# An antibody Fv against a Bacillus phosphopantetheine-binding protein

The binder covers a largely helical surface of a Bacillus phosphopantetheine-binding protein, where exposed hydrophobic side chains lie among serines and charged residues. All structures and binding effects described here are computed with a model, not measured.

Target sequence: MRKVSRQGVEYIAPCTPTEQALVTAWESVLGVKRIGLLDNFYDLGGDSIKSIQVSSRLFQAGYKVEMKHLLKYPTIGATQRIC

Starting Fv: VH: EVQLQQSGPELVKPGASVKISCKASGYTDYGGSMNWMKQSPEKSLEWIGEINMLTGKTTDNQKFKAKATLTVDKSSSTAYMQLKSLTSEDSAVYYCARILYAYWGQGTSVTVSS VL: DIVLTQSPASLAVSLGQRATISCRASESVEDQGVDLLQWYQQKPGQPPKVLIYAATLLDSGVPARFSGSGSGTDFSLNIHPVEEDDIAMYFCQQLGSSPLTFGGGTKLEIK

This is the structural model for those sequences.
């Protein structure tokens, strides 16, 4: 399991089914637990290959999340969420 | 829009070195890697290696380890590849690419002739 | 190194027909349950453009007449119906093992 830094990043839990699926896929591929909406994919050890793996897992789970989107927007949530 | 702009074509003699640039623009760099590929007329594409644009950390194809050196200038978002001890076998088009190879530079032609 | 063998090296098809391009890997390209195989189109004077990732997933904006299939070591790119815009070189690439490697390419022409 890869250890990564979460320097000062606020934890915001996933709210929507898509956000929950993204968290599950990221945790599976990155080997990091308790991923929140403000965590940065690349800070957690993500790269181009891992983004392909995330996209495939999401597709298998019935979500169409584009490969380019996962790399272009490095966090699951772009806006504040209140659950 | 995302753009990768490579330096212009190079015509050089055997034994020389060249340094190819690849300037990235049109996006915020979140720590992705720049990949470099060689495409010769007689061969398919070959992966040379990659460099993390923020840390400068490289992963090299051992075939090219003695030939190519990858560097980055973070302040200008520019990746560089230096090719040394050039021979005719190094004549090719060289590409940089980012983000799942969805963004490719236009290519830099290197011609080595005596 | 994983060797990718594409066949055929050159293919001529009539407009509206099916083109099938094969890519066979010398060993599995699967990593963590995903076949890490991509397909590219390259037109003269242009860099490659990704068509398919993870063996079967179409990249955004790529026409649905392109499809990828296969798993493990045997993969195919299918184009149906073939259109004039499809005249190009096609490459497969594996990302399952370092060094990343490409197939030798297939030239598609219209009869």
């Amino acid at each position: 399991m890869r250890k990564v830094s979460r320097q000062g990043v606020e934890y915001i839990a996933p709210c929507t089914p898509t956000e929950q699926a993204l968290v599950t896929a990221w945790e599976s591929v990155l080997g990091v637990k308790r991923i929140g909406l403000l965590d940065n994919f690349y800070d957690l050890g993500g790269d181009s290959i891992k983004s392909i793996q995330v996209s495939s897992r999401l597709f298998q789970a019935g979500y169409k999340v584009e490969m380019k989107h996962l790399l272009k927007y490095p966090t699951i949530g772009a806006t504040q969420r209140i659950c | 829009e995302v753009q990768l702009q490579q330096s212009g074509p190079e015509l050089v003699k055997p034994g020389a070195s060249v340094k190819i640039s690849c300037k990235a623009s049109g996006y915020t760099d979140y720590g992705g890697s720049m990949n470099w590929m060689k495409q010769s007329p007689e061969k398919s594409l070959e992966w040379i290696g990659e460099i993390n644009m923020l840390t400068g950390k490289t992963t090299d194809n051992q075939k090219f380890k003695a030939k190519a050196t990858l560097t980055v200038d973070k302040s200008s978002s520019t990746a560089y590849m230096q090719l040394k001890s050039l021979t005719s076998e190094d004549s090719a088009v060289y590409y940089c690419a980012r983000i799942l190879y969805a963004y490719w530079g236009q290519g830099t032609s290197v011609t080595v002739s005596s | 190194d994983i060797v990718l063998t594409q066949s055929p090296a050159s293919l001529a098809v009539s407009l509206g027909q099916r083109a099938t391009i094969s890519c066979r890997a010398s060993e599995s390209v699967e990593d963590q349950g995903v076949d890490l195989l991509q397909w590219y189109q390259q037109k003269p004077g242009q860099p490659p453009k990704v068509l398919i990732y993870a063996a079967t997933l179409l990249d955004s904006g790529v026409p649905a007449r392109f499809s990828g299939s296969g798993s493990g070591t045997d993969f195919s790119l299918n184009i149906h119906p073939v259109e004039e815009d499809d005249i190009a070189m096609y490459f497969c690439q594996q990302l399952g093992s370092s060094p990343l490697t490409f197939g030798g390419g297939t030239k598609l022409e219209i009869k």

Numbering runs sequentially along each chain rather than following an antibody scheme. Each round makes substitutions in the reference, the best design so far, and is compared with it.

## CDR-H1 and the VL contact patch

Round 1 models VH Y30->R + VL D31->E + VL Y53->V, which appears to impair binding severely. In the starting design, VH Y30 rests against target Y42 and P74, VL D31 hydrogen-bonds to target Q53, and the framework residue VL Y53 hydrogen-bonds to target S55 while touching M67. The variant cannot be placed reliably on the target, so its contacts are unknown, though losing both rings plausibly costs packing.

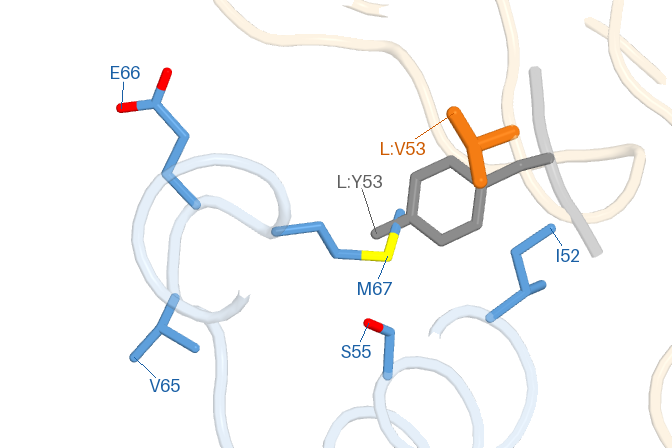
VL Y53->V near target I52, S55 and M67, with the old side chain gray, the new one orange and target residues blue. Only one of the repeated predictions is pictured each time, with dashes for its possible hydrogen bonds; the text follows the consensus of the predictions, so the two can differ.

Where VL D31->E + VL L57->S is made, in round 2, predicted affinity falls sharply. Glutamate keeps the charge of VL D31 but lengthens its reach, while serine removes the hydrophobic bulk that VL L57 sets against target S56 and F59. No dependable binding mode emerges, and either substitution could be responsible.

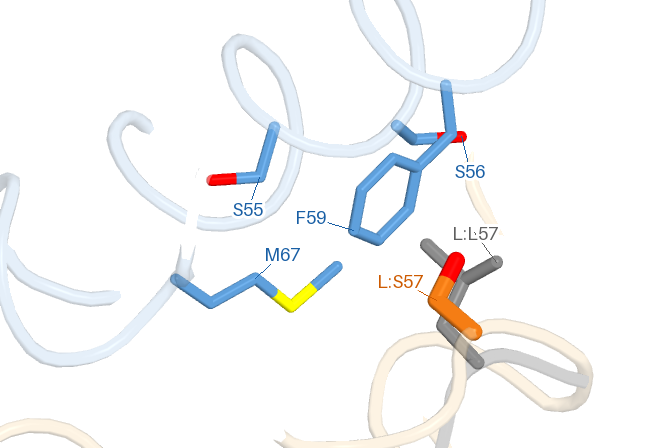
VL L57->S beside target S55, S56, F59 and M67.

Under round 3's VH Y30->V + VL V34->H variant, interaction with the target is predicted to be strongly disfavoured. VL V34 normally lies against target Q53 and S56, where a larger, polar histidine may fit poorly. Valine at VH 30 also offers much less surface to target Y42 and P74. The modelled complex is too uncertain to test either idea.

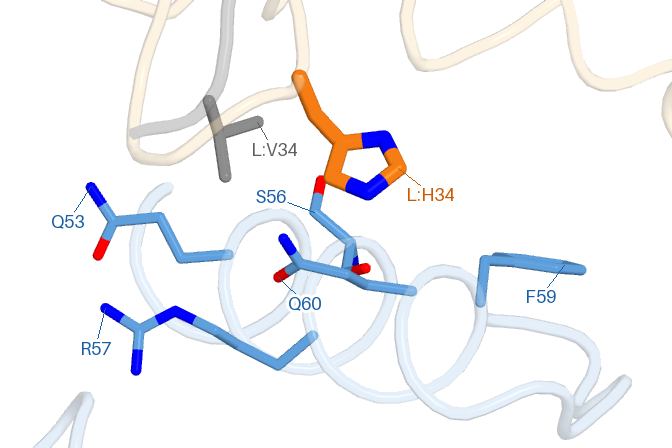
VL V34->H beside target Q53, S56 and R57.

Against the reference, round 4's VH G31->M + VL L57->A loses heavily on predicted affinity. VH G31 only grazes target Y42, and methionine adds bulk there. Alanine, like serine before it, shortens the side chain facing target F59. Placement is again unreliable, but the repeat hints that VL 57 needs a sizeable hydrophobic residue.

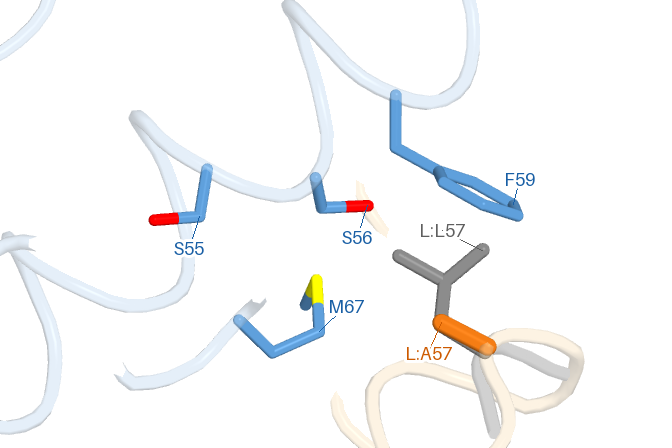
VL L57->A beside target S56, F59 and M67.

## CDR-H3 and the VL framework

When it comes to VH L100->F + VL L36->E + VL L100->D, in round 5, predicted binding gets much worse. In the reference, VH L100 contacts target S48, I52, M67 and L71, and VL L36 covers target I49 and I52; VL L100 has no lasting contact. The variant's position is unresolved. Crowding by phenylalanine and a carboxylate against the isoleucines are both plausible costs.

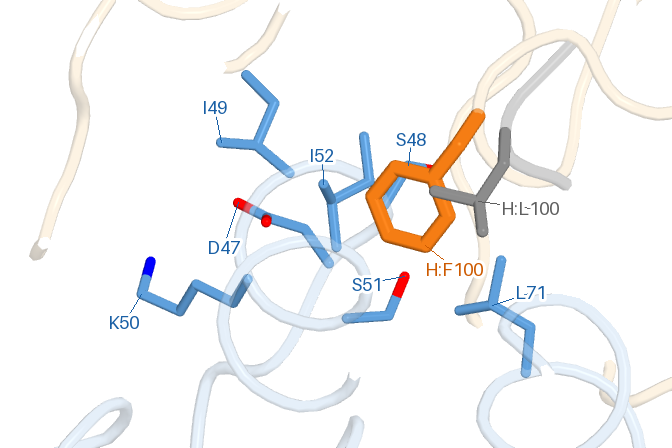
VH L100->F, laid onto the earlier design's pose, near target S48, I52 and L71.

Round 6 models VH Y30->I + VL Y53->L + VL S60->D, which appears to impair binding. Leucine cannot supply the hydrogen bond from VL Y53 to target S55, and isoleucine removes the ring beside target Y42. Aspartate puts a like charge where VL S60 hydrogen-bonds to target E66. These remain inferences, since the variant has no trustworthy placement, and the starting design stays the reference.

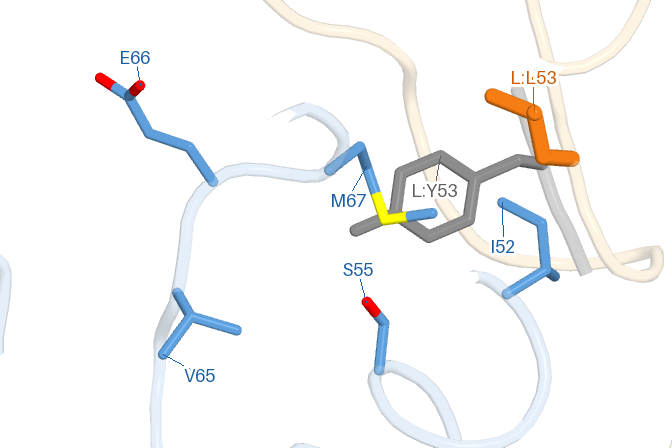
VL Y53->L beside target I52, S55 and M67.

## CDR-L1 and the target helix around Q53

Where VH G31->N + VL Q32->N is made, in round 7, predicted affinity climbs steeply. VL N32 keeps the glutamine's contacts with target Q53 and its backbone hydrogen bond to R57, and adds a side-chain hydrogen bond to R57. The shorter amide seems well placed to bridge them. VH N31 lightly brushes target Y42, D47, S48 and L71. Credit cannot be divided, and both substitutions enter the new reference.

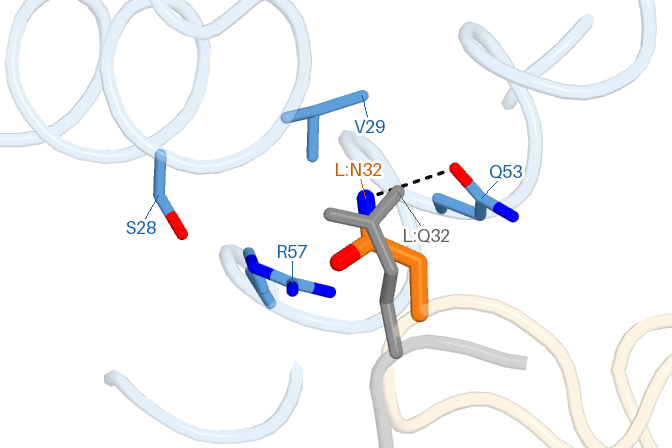
VL Q32->N near target S28, V29, Q53 and R57.

Under round 8's VL V34->A variant, interaction is predicted to be disfavoured. Alanine still touches target Q53 but no longer reaches S56. VL Y53 also loses its hydrogen bonds to target S55 and the M67 backbone, and VL L57 shifts from S56 toward S55 and M67. Despite a new contact between VH Y103 and target K68, the result suggests that valine helps seat the surrounding VL patch.

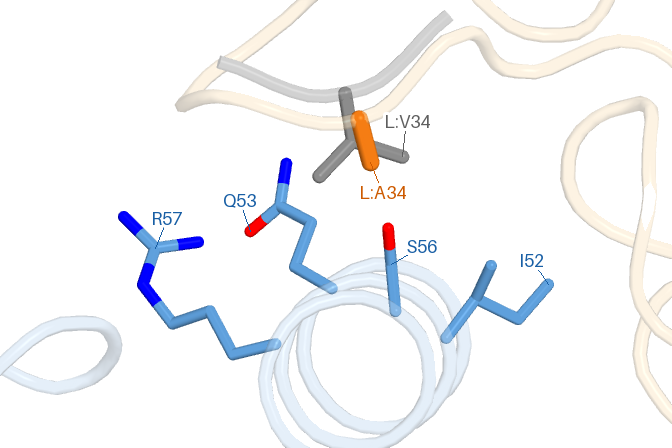
VL V34->A beside target I52, Q53 and S56.

Against the reference, round 9's VH Y27->F + VL L36->I + VL D59->E loses on predicted affinity. VL I36 still covers target I49 and I52, VL E59 keeps the salt bridge to target K68, and neither ring at VH 27 makes a persistent contact. The contacts do not explain this loss.

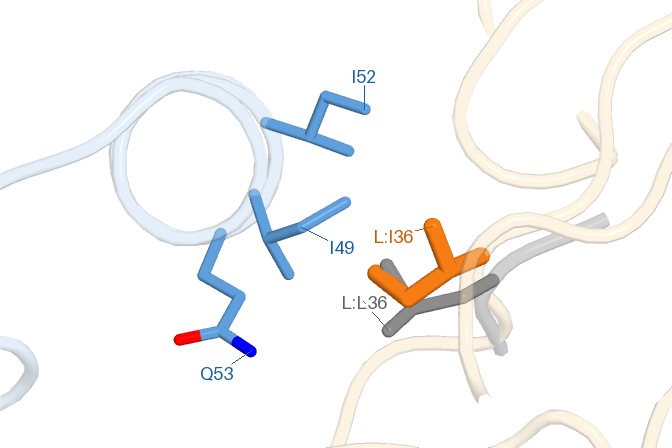
VL L36->I beside target I49, I52 and Q53.

## CDR-H1 and CDR-L2 at the edges of the site

When it comes to VH Y27->V + VH Y30->K + VL S60->N, in round 10, predicted binding gets worse. VH K30 gives up the tyrosine's packing against target Y42 and P74 and merely skims N40. VL N60 meets target E66 more closely than serine does, while VH 27 stays unengaged. Loss of the VH Y30 ring is the likeliest cause, though it is not isolated.

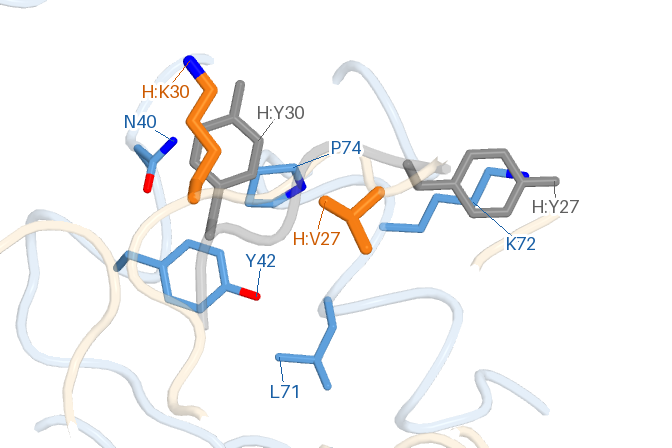
VH Y30->K and VH Y27->V near target N40, Y42, L71 and P74.

Round 11 models VH Y30->F + VL V34->Q + VL Y53->F, which appears to impair binding greatly. Both rings survive without their hydroxyls, so VL F53 cannot reproduce the tyrosine's hydrogen bonds to target S55 and the M67 backbone. Glutamine brings a long polar chain to the valine's place against target Q53 and S56. With no reliable complex, these effects cannot be separated.

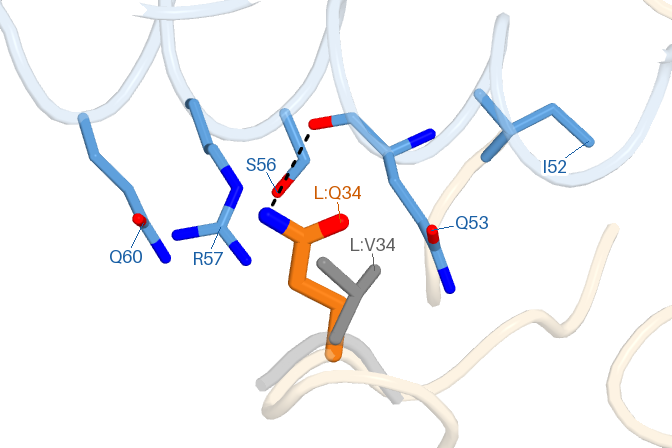
VL V34->Q beside target Q53, S56 and R57.

Where VH N31->W + VL D59->S is made, in round 12, predicted affinity slips. VH W31 lies against target Y42, but VH Y30 loses target P74. VL S59 forfeits the salt bridge to target K68 and only grazes E66. The added aromatic contact and a new backbone hydrogen bond from VL S60 to target E66 seem insufficient compensation.

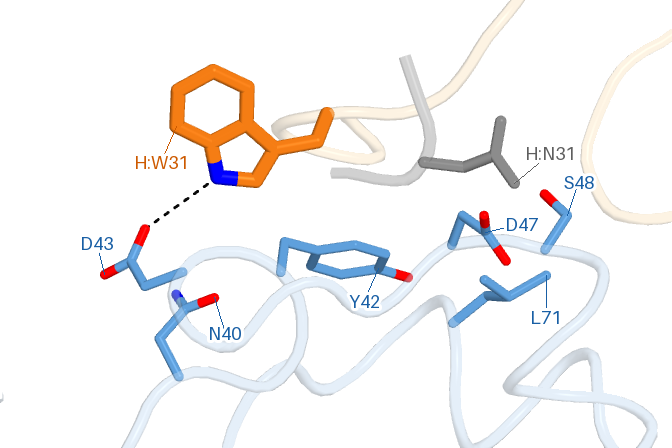
VH N31->W near target Y42, D47, S48 and L71.

## CDR-H3 and its neighbouring loops

Under round 13's VH L100->A variant, interaction is predicted to be favoured. Alanine retains the leucine's contacts with target I52 and M67, and its backbone now hydrogen-bonds to target S48. A smaller side chain may let the loop approach more closely, consistent with the poor showing of the phenylalanine variant in round 5. This design becomes the reference.

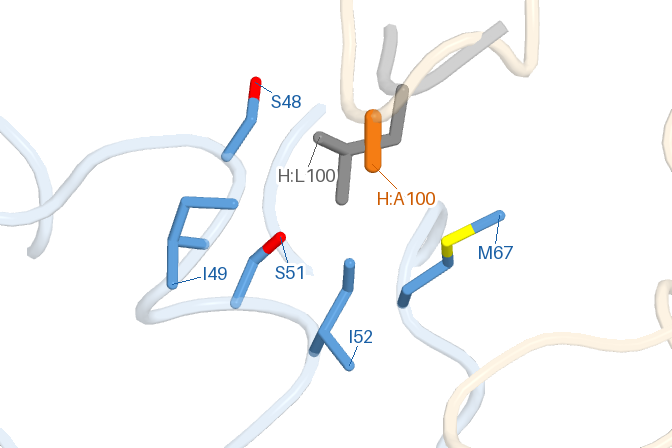
VH L100->A beside target S48, I52 and M67.

Against the reference, round 14's VH D29->H + VH I99->L + VH A102->L roughly ties on predicted affinity. Unlike the unengaged aspartate, VH H29 hydrogen-bonds to the backbone of target L71 and K72 and contacts K72 and P74. VH L99 keeps target L71, and VH L102 meets M67 and K68 more fully than alanine. However, VL D59 loses its salt bridge to target K68, perhaps cancelling these gains. The reference is unchanged.

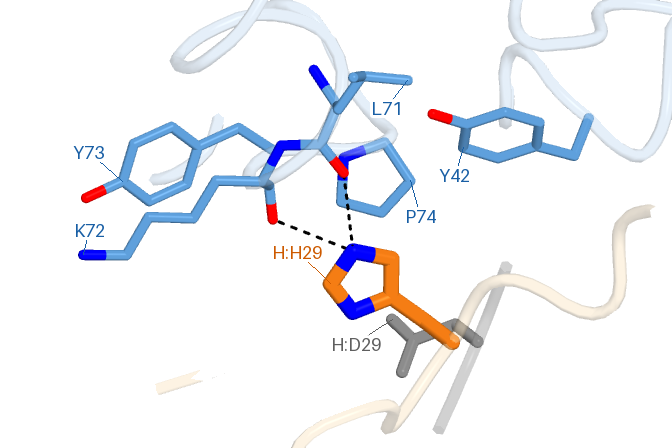
VH D29->H near target L71, K72 and P74.

When it comes to VL N32->W, in round 15, predicted binding gets worse. Tryptophan keeps the backbone hydrogen bond to target R57 but loses the side-chain bonds to Q53 and R57. VL L36 also leaves target I49, although VH N31 gains contact with target Y42. This site appears to reward polar geometry over bulk.

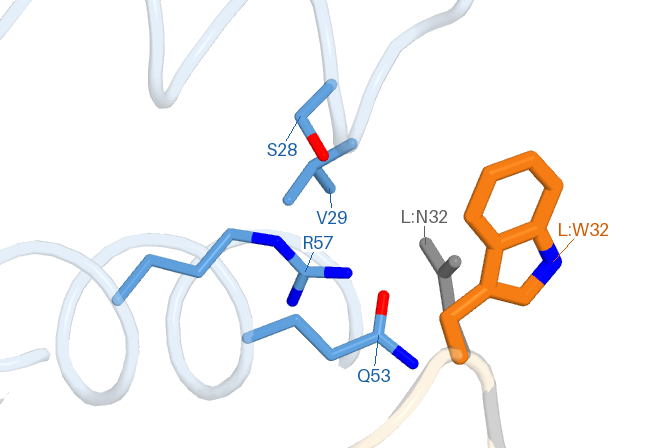
VL N32->W near target S28, V29, Q53 and R57.

Round 16 models VH D29->H + VH I99->L + VL L57->I, which appears to enhance binding. VL I57 preserves the contacts with target S56 and F59, VH H29 reaches target P74, and VH L99 no longer holds target L71. VH Y101 gains a hydrogen bond to target Y42 and contact with S48, and VH Y30 gains target D47. Meanwhile, VH A100 loses target I52 and its hydrogen bond to S48. The benefit may come from this rearrangement, with no single substitution isolated, and all three are kept.

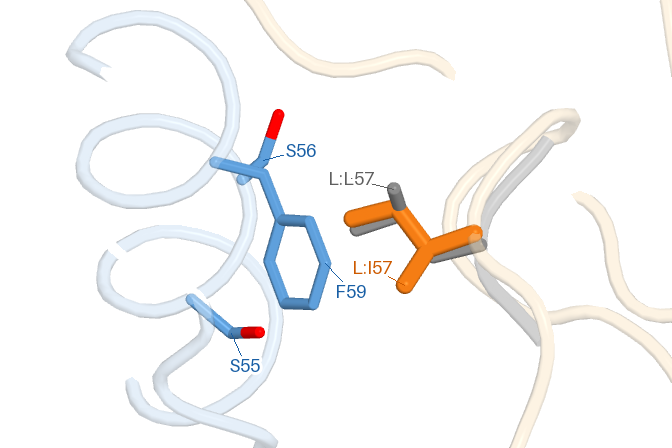
VL L57->I beside target S55, S56 and F59.

## The whole interface

The best design overall carries VH D29->H + VH G31->N + VH I99->L + VH L100->A + VL Q32->N + VL L57->I. Its interface is modelled with confidence, and its predicted binding is far better than that of the starting Fv.

Final Fv: VH: EVQLQQSGPELVKPGASVKISCKASGYTHYNGSMNWMKQSPEKSLEWIGEINMLTGKTTDNQKFKAKATLTVDKSSSTAYMQLKSLTSEDSAVYYCARLAYAYWGQGTSVTVSS VL: DIVLTQSPASLAVSLGQRATISCRASESVEDNGVDLLQWYQQKPGQPPKVLIYAATILDSGVPARFSGSGSGTDFSLNIHPVEEDDIAMYFCQQLGSSPLTFGGGTKLEIK

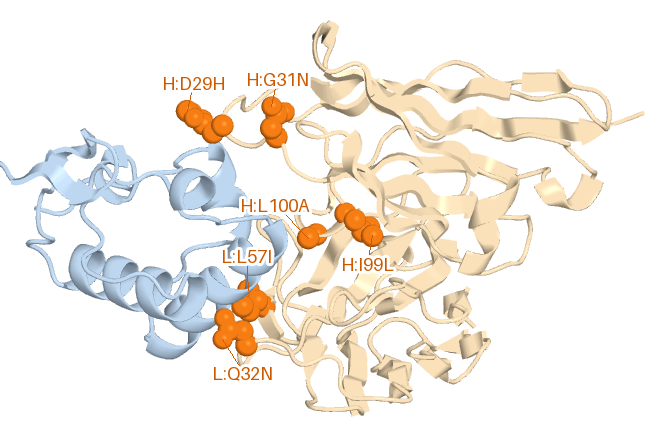
The final complex, with the target pale blue, the binder pale orange and side chains that differ from the start as orange spheres.

Along the target helix from I49 to F59, the predictions favor short polar side chains at VL 31 and 32 to engage target Q53 and R57. Beside them they favor branched hydrophobic residues: valine at VL 34, leucine at VL 36, and isoleucine or leucine at VL 57. VL Y53 supplies both a ring and a hydroxyl to target S55 and M67, and VL D59 pairs with target K68, despite lying near E66.

Around target Y42, S48 and L71, the predictions favor a small residue at VH 100 and tyrosine at VH 30. VH Y27, Y101 and Y103 add aromatic contacts there in the final model. The clearest changes to avoid are shrinking VL V34 and putting a bulky aromatic at VL 32. Variants that replace VH Y30 or VL Y53, shorten VL 57 or remove the VL 59 charge also fare worse, although that evidence comes only from combined substitutions.